# Designing a minibinder against an archaeal cyclophilin-like protein

The target is a cyclophilin TM1367-like domain-containing protein from Archaea.

Target sequence: MSVSRIRLTLELKGKGRCECEFARHLAPLTVGSILRALPIEGRAHRYDGLFIYMETGLAVGREKQRDEFKRGDIGFMVANGAVCIFLKDIKGMMFNPLGRVVSNMDVLESTSAGDVLLLASA

Starting binder: MTIKEVIKKLHFSDNEEEMEKAFELLDYMKEEGMYEELKEILKELIEISKKVMPEYVELLEEFLEEVQ

Structure prediction before any mutation:
């Protein structure tokens, strides 16, 4: 496994799987906490058409936060302890940056209430 | 200047791009099979981090375990 960039799978159960890449330098402590907790399973939530997220149960603080993200980026929402995947470009909300979806992003467009997300080692 | 000295300089930088390069150099050493040198660097980074960046110690210890 690469120390600097880590490949993970994000499965939308029953609908498909995408590949993600986390980068430790973006938020080393947050990324490390997530990796120690893998696999992480959670119910999918939508914030309008802007992003989907899954709560992780992790109590991680603010780390190198950004307020601008692009479609396919992945961030951590500190208030909810949640991994977020951006469906559209977004400005003005603060997240710890984690990485990005690298393949099969379109699967996530079909996310609906009651779906389950599974984040796991690739 | 040795790879060890470069990694230590970049790792303790406040610069995001330099921190990225430090992690990439650790990867490079692992890919090249430089395991003994990698262990030495990680042990030194851990000892320095205990004083300067204690929040990173656990992360570095995980890397060291992976190499051993």
């Amino acid at each position: 496994m690469s120390v600097s960039r880590i490949r993970l799978t994000l499965e939308l159960k029953g609908k498909g799987r995408c590949e993600c890449e986390f980068a430790r330098h973006l938020a080393p402590l947050t990324v490390g906490s997530i990796l120690r907790a893998l696999p992480i399973e959670g119910r999918a939530h939508r914030y309008d058409g802007l992003f989907i997220y899954m709560e992780t149960g992790l109590a991680v603080g603010r780390e190198k936060q950004r307020d601008e993200f692009k479609r396919g980026d992945i961030g951590f929402m500190v208030a909810n302890g949640a991994v977020c995947i951006f469906l559209k470009d977004i400005k003005g909300m603060m997240f710890n940056p984690l990485g990005r979806v690298v393949s099969n992003m379109d699967v996530l467009e079909s996310t609906s209430a009651g779906d389950v997300l599974l984040l796991a080692s690739a | 200047m040795t790879i060890k000295e470069v990694i230590k300089k970049l790792h303790f930088s406040d610069n995001e791009e330099e921190m990225e390069k430090a992690f990439e150099l650790l990867d490079y050493m692992k890919e090249e099979g430089m395991y003994e040198e990698l262990k030495e660097i990680l042990k030194e980074l851990i000892e320095i981090s205990k004083k300067v960046m204690p929040e990173y110690v656990e992360l570095l210890e995980e890397f060291l375990e992976e190499v051993q």

All structures and outcomes here are model predictions, and none has been tested by experiment.

## Trial 1: E62→W

The starting binder has no reliable placement on the target, so E62, in its fourth helix, has no assignable contacts. What does a bulky tryptophan do here?

Prediction: Binding is expected to stay about the same. The placement is still uncertain, and the starting design remains the running best.

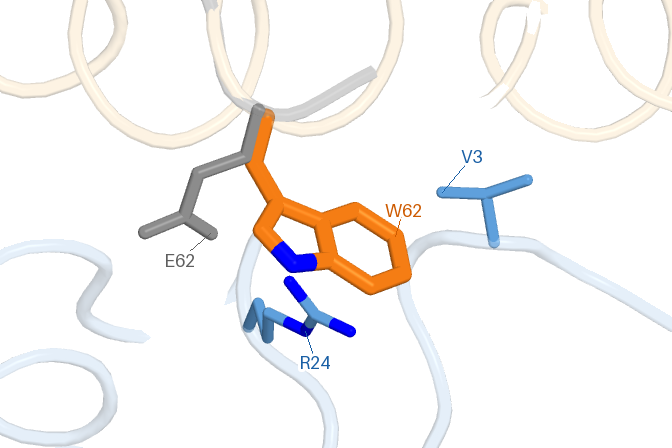
E62→W near target V3 and R24, with the old binder overlaid on the new pose, the old side chain gray, the new one orange and target residues blue. Dashes in these pictures mark polar contacts in a single prediction; the description keeps to bonds found in a majority of the models.

## Trial 2: F63→Y

The binder's neighboring F63 also lacks defined partners. Does adding a hydroxyl to its ring matter?

Prediction: The substitution is predicted to improve binding greatly and gives a new running best. The binder now takes a well-defined position, with Y63 against target V3. The hydroxyl evidently matters, although no hydrogen bond to the target appears that would explain why.

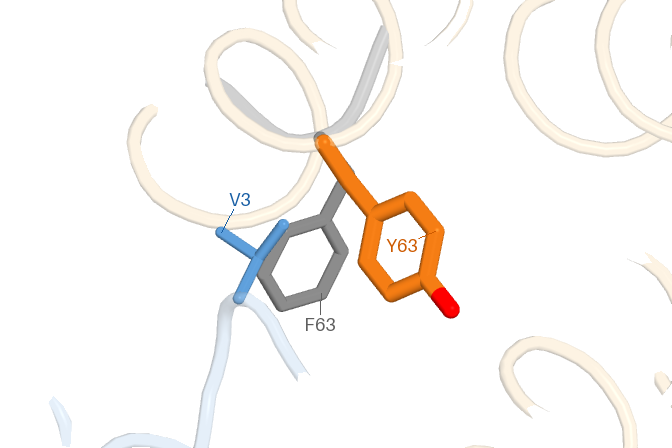
F63→Y beside target V3, with the old binder overlaid on the new pose.

## Trial 3: E62→D

Binder E62 now forms a salt bridge with target R24. What happens when this acid is shortened by one carbon?

Prediction: The change is computed to be favorable and is kept. D62 retains the bridge, while binder M19 loses contact with target H25. The shorter side chain may give up less freedom when it pairs with the arginine.

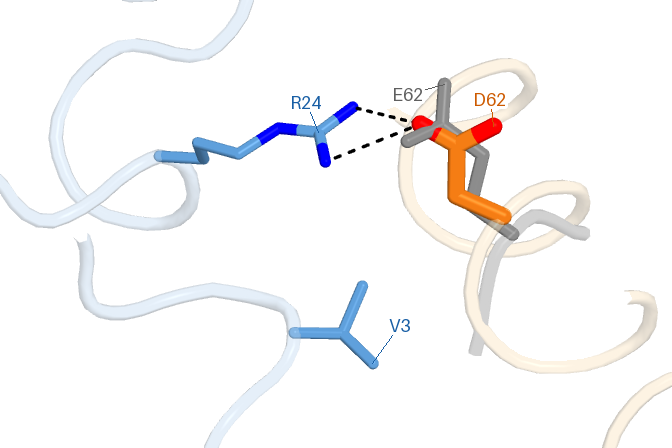
E62→D with target V3 and R24.

## Trial 4: Y63→F/E66→Y

Binder Y63 and E66, both in helix 4, rest against target V3. How does the design fare with phenylalanine at 63 and tyrosine at 66?

Prediction: It is expected to be a far weaker binder and is dropped. Its placement becomes uncertain again. Undoing the substitution from trial 2 is the likely cause, though the effect of E66→Y cannot be separated.

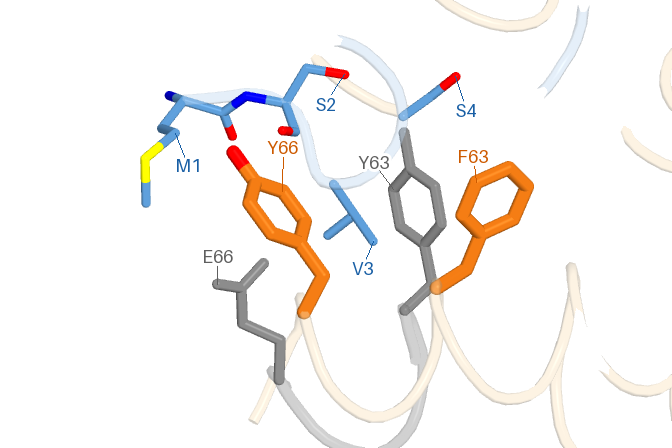
Y63→F/E66→Y near target M1, S2, V3 and S4, with the variant overlaid on the earlier pose.

## Trial 5: E16→Q/Y63→M

Binder E16, in helix 2, touches target L26 and forms a salt bridge with target R66, while binder Y63 meets target V3. What follows from a neutral amide at 16 and a flexible methionine at 63?

Prediction: The pair is predicted to impair binding severely and is discarded. Q16 trades the old contacts for a hydrogen bond to the backbone of target H25, and M63 touches target V3 and R24. Binder E20 loses its hydrogen bond to target H25, and binder E66 leaves target V3. Losing the charge, the aromatic ring or both could be responsible.

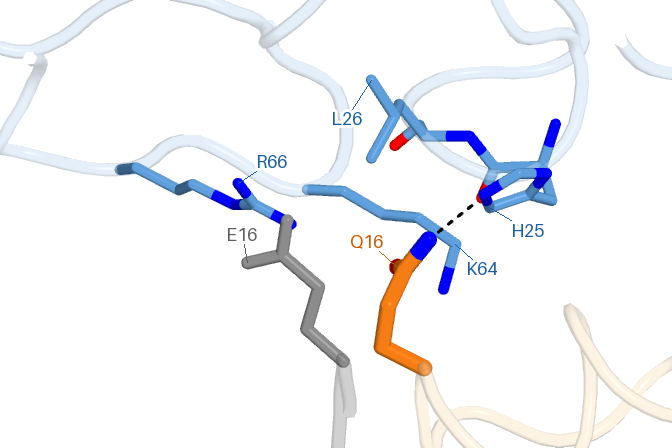
E16→Q among target H25, L26, K64 and R66.

## Trial 6: E65→S

Binder E65, in helix 4, makes no lasting contact with the target. Does a small, neutral serine make a difference?

Prediction: Computed binding is essentially unchanged, and the running best stands. S65 likewise finds no partner, which may explain the result, although binder Y63 gains contact with target S4.

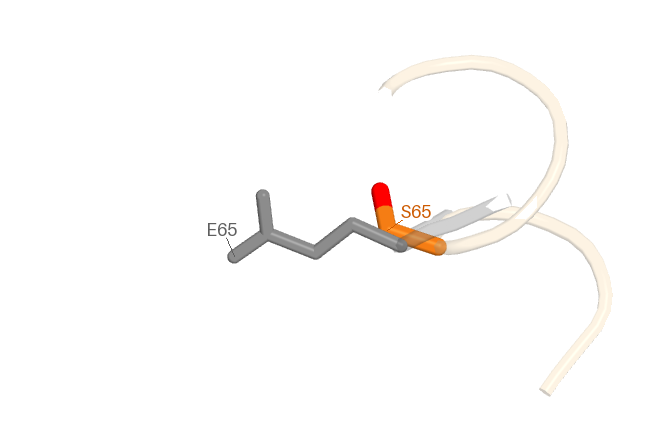
E65→S, with no target residue close enough to draw.

## Trial 7: H11→Y/E24→D

Neither H11 in the binder's first helix nor E24 in its second steadily touches the target. What might a tyrosine and a shorter acid do?

Prediction: This variant is predicted to bind more tightly and becomes the running best. Y11 has no steady partner, but D24 forms a salt bridge with target R5. Binder Y63 also reaches target S4, while binder E58 loses its bridge to target R36. The new charge pair is a plausible contributor, but neither substitution is tried alone.

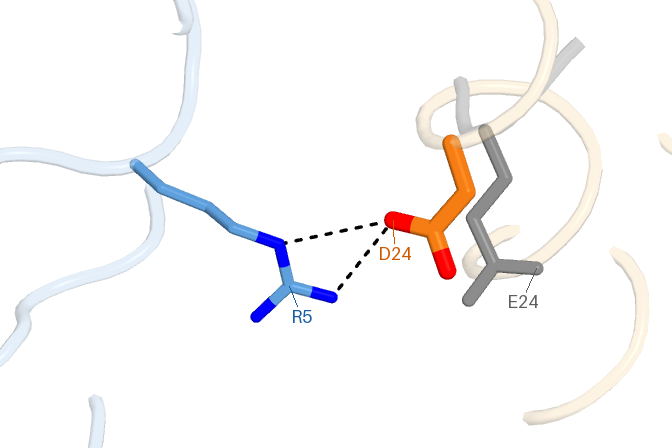
E24→D beside target R5.

## Trial 8: K43→E/E55→A

Binder K43, in helix 3, has no stable target contact, while E55, in helix 4, lies against target P28 and L29. What comes of reversing the first charge and trimming away the second?

Prediction: The combination is computed to be favorable, and both substitutions are carried forward. A55 touches only target L29, and E43 has no steady partner. Binder E58 regains its bridge to target R36, and binder Y56 loses contact with target K64. Alanine may suit this nonpolar patch better than an acid, though the charge reversal could also act at a distance.

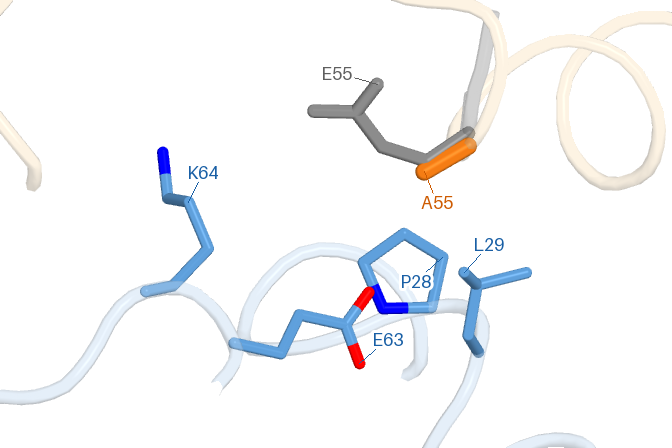
E55→A with target P28, L29, E63 and K64.

## Trial 9: E44→V

Binder E44, in helix 3, has no persistent partner on the target. How does a branched, nonpolar valine compare?

Prediction: The substitution is computed to be neutral and is not kept. V44 makes no steady contact either, so the interface probably feels little of it.

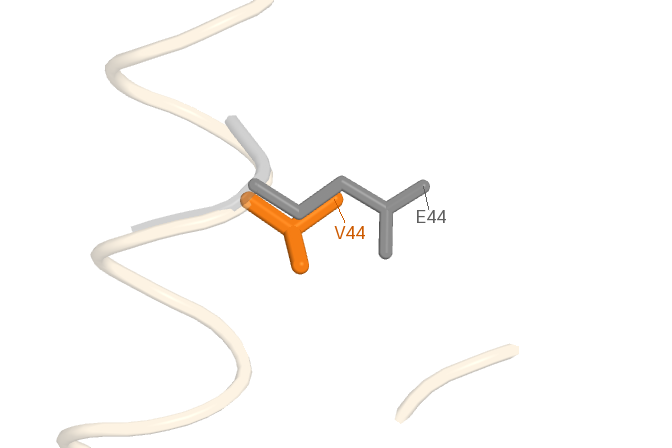
E44→V, with no target residue within drawing range.

## Trial 10: K30→L/L45→M

Binder K30, in helix 2, hydrogen-bonds to the backbone of target M1 and leans on target V3. Binder L45, in helix 3, has no regular target contact. What happens with leucine and methionine in their places?

Prediction: The design is expected to be a stronger binder and takes over as the running best. L30 only grazes target V3, and M45 has no steady partner. Elsewhere, binder D14 gains a salt bridge with target K64 and binder E16 settles against target R66, while binder E58 and E66 lose their respective bridge to target R36 and contact with target V3. The benefit may be indirect; these mixed changes do not clearly explain it.

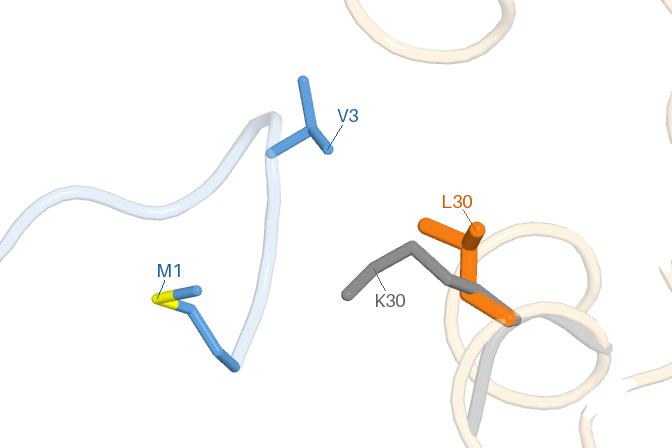
K30→L near target M1 and V3.

## Trial 11: D27→E/A55→E

Binder D27, in helix 2, touches and hydrogen-bonds to target S2, and binder A55 meets target L29. What does a longer glutamate at each position bring?

Prediction: The variant is predicted to bind more weakly and is set aside, even though it adds contacts. E27 keeps target S2 and bonds to the backbone of target V3, while E55 touches target P28 and L29. Binder E20 and Y56 pick up target H25 and K64, respectively, but binder E16 loses target L26. Returning a charge to the nonpolar patch may be costly, which would agree with trial 8.

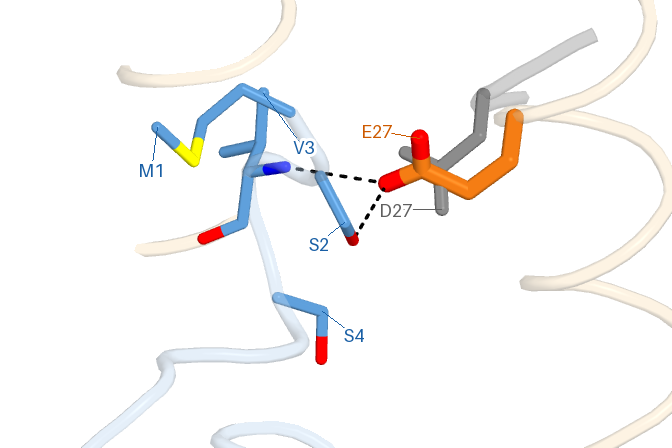
D27→E alongside target M1, S2, V3 and S4.

## Trial 12: F23→Y/Y63→M

Binder F23, in helix 2, sits against target H25, and binder Y63 covers target V3 and S4. What if the first gains a hydroxyl and the second becomes methionine?

Prediction: The pair is computed to be strongly unfavorable, so the running best stays. The binder shifts, with Y23 touching target S4, R24 and H25, and M63 touching target V3 and R24. Binder D27 gains hydrogen bonds, but binder E16 no longer nestles against target L26 and R66, and binder Y56 loses its bond to the backbone of target H25. The new contacts apparently fail to make up for those displaced.

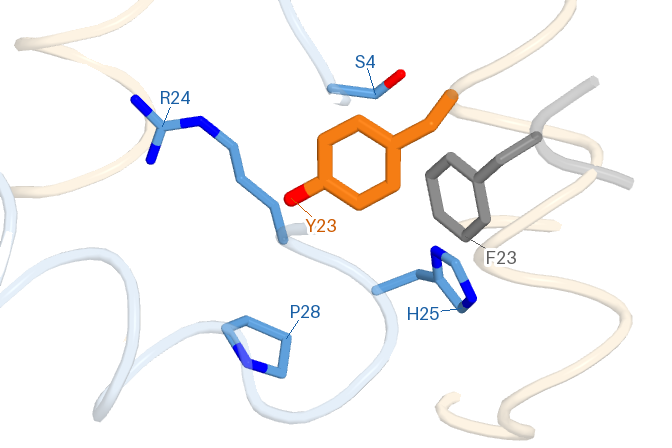
F23→Y among target S4, R24, H25 and P28.

## Trial 13: E44→V

Binder E44 still lacks a steady target contact, but its neighbor is now M45. Does valine behave differently in this setting?

Prediction: Binding is again expected to be about the same, and E44 is retained. As before, the likely reason is that V44 does not engage the target.

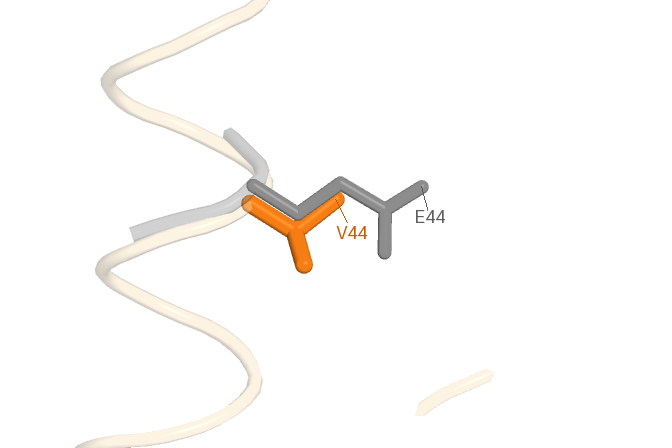
E44→V, with no target residue near enough to show.

## Trial 14: E32→Q

Binder E32, in helix 2, makes no consistent contact with the target. What is the effect of removing its charge?

Prediction: Predicted binding hardly moves, leaving the running best in place. Q32 also has no stable partner, suggesting that this charge matters little to the interface.

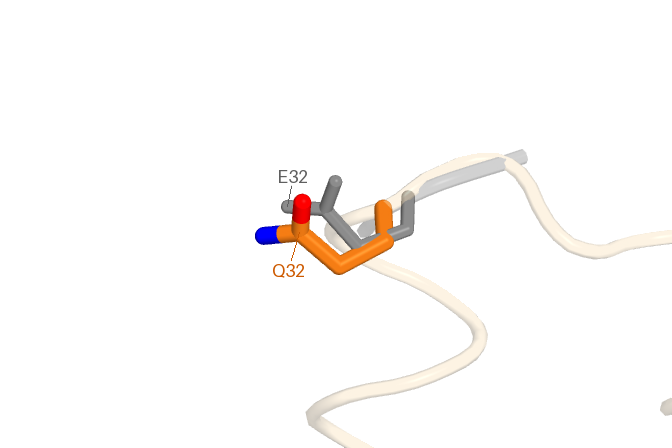
E32→Q, with no target residue close enough to appear.

## Trial 15: E16→Q/D62→Y

Binder E16 touches target L26 and forms a salt bridge with target R66, while binder D62 pairs with target R24. How do uncharged side chains fare at these sites?

Prediction: The substitutions are predicted to impair binding and are not adopted. Q16 still touches both partners and hydrogen-bonds to target R66, and Y62 lies against target R24. Both salt bridges are gone, however, and binder L59 loses target V3. The arginines probably prefer acidic partners, though the cost cannot be divided between the sites.

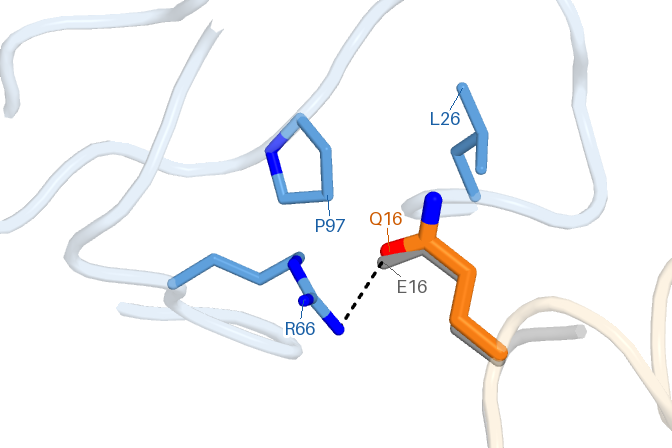
E16→Q with target L26, R66 and P97.

## Trial 16: E58→D/L59→E

In binder helix 4, E58 only brushes target R24 and R36, whereas L59 fits among target V3, S4, R24 and H25. What results from shortening the acid and turning the leucine into glutamate?

Prediction: The design is expected to be a weaker binder and is left behind. D58 just skims target R24. E59 hydrogen-bonds to target S4 and touches target R24 but loses V3 and H25, while binder F23 gains target S4. A polar bond seems a poor exchange for leucine's broad nonpolar fit, although E58→D may contribute.

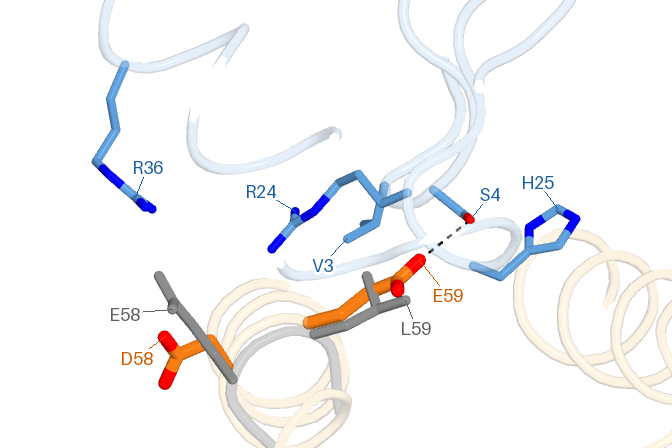
E58→D/L59→E near target V3, S4, R24, H25 and R36.

## Trial 17: F23→Y/Y63→F

Binder F23 contacts target H25, and binder Y63 contacts target V3 and S4. Does it matter which ring carries the hydroxyl?

Prediction: The swapped design is predicted to bind far more weakly and is rejected. The binder shifts as Y23 spreads over target V3, S4, R24 and H25, while F63 keeps only target V3. Binder D27 gains hydrogen bonds, but binder D14 loses its bridge to target K64, and binder E16 loses its close fit with target L26 and R66. The resemblance to trial 12 suggests that Y23 displaces the binder, but both trials also remove Y63.

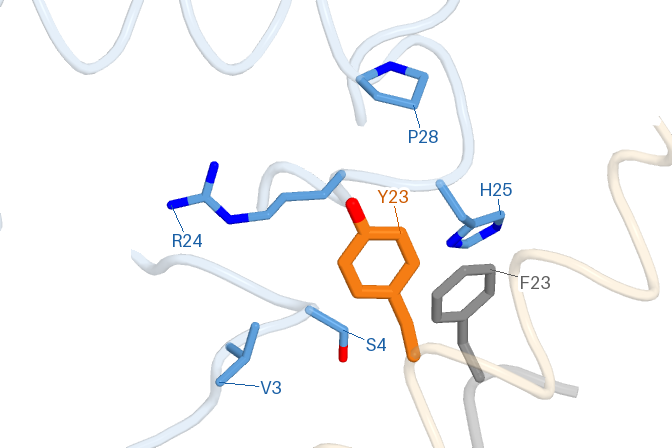
F23→Y with target V3, S4, R24, H25 and P28.

## The resulting design

The overall best comes from trial 10 and carries H11→Y/E24→D/K30→L/K43→E/L45→M/E55→A/E62→D/F63→Y. It has a confidently modelled interface and is predicted to bind far more tightly than the starting design.

Final binder: MTIKEVIKKLYFSDNEEEMEKAFDLLDYMLEEGMYEELKEILEEMIEISKKVMPAYVELLEDYLEEVQ

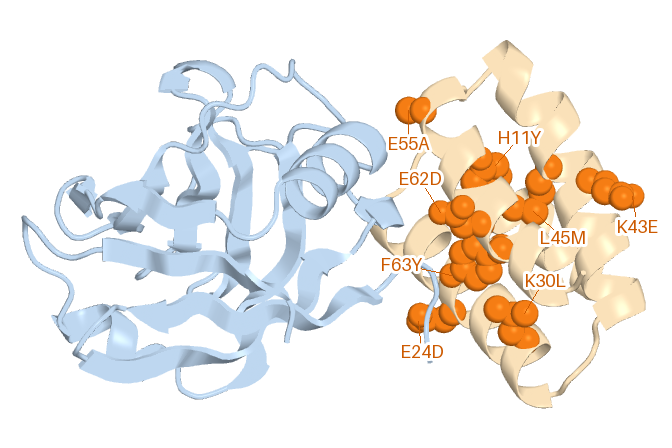
The final complex, with the target pale blue, the binder pale orange and side chains that differ from the start as orange spheres.

## What this target wants from a binder

The predictions most clearly favor tyrosine at binder position 63, against target V3 and S4, and aspartate at 62, paired with target R24. Each is supported by a single substitution.

They also favor acids facing the target's other basic residues: binder D14 with target K64, binder E16 with target R66, and binder E20 and D24 with target R5. Nonpolar side chains appear to suit binder position 23 (phenylalanine on target H25), 59 (leucine among target V3, S4, R24 and H25) and 55 (alanine by target L29). Binder D27 and Y56 add hydrogen bonds to target S2 and the backbone of target H25, respectively. These preferences are less certain, resting on paired substitutions or modelled contacts alone.

The predictions disfavor designs that replace binder Y63, neutralize the acids at 16 and 62, put glutamate at 55 or 59, or put tyrosine at 23, although each of these is tried only in combination. The substitutions tried at 32, 44 and 65 offer little, and extra contacts are no sure gain when they displace existing ones.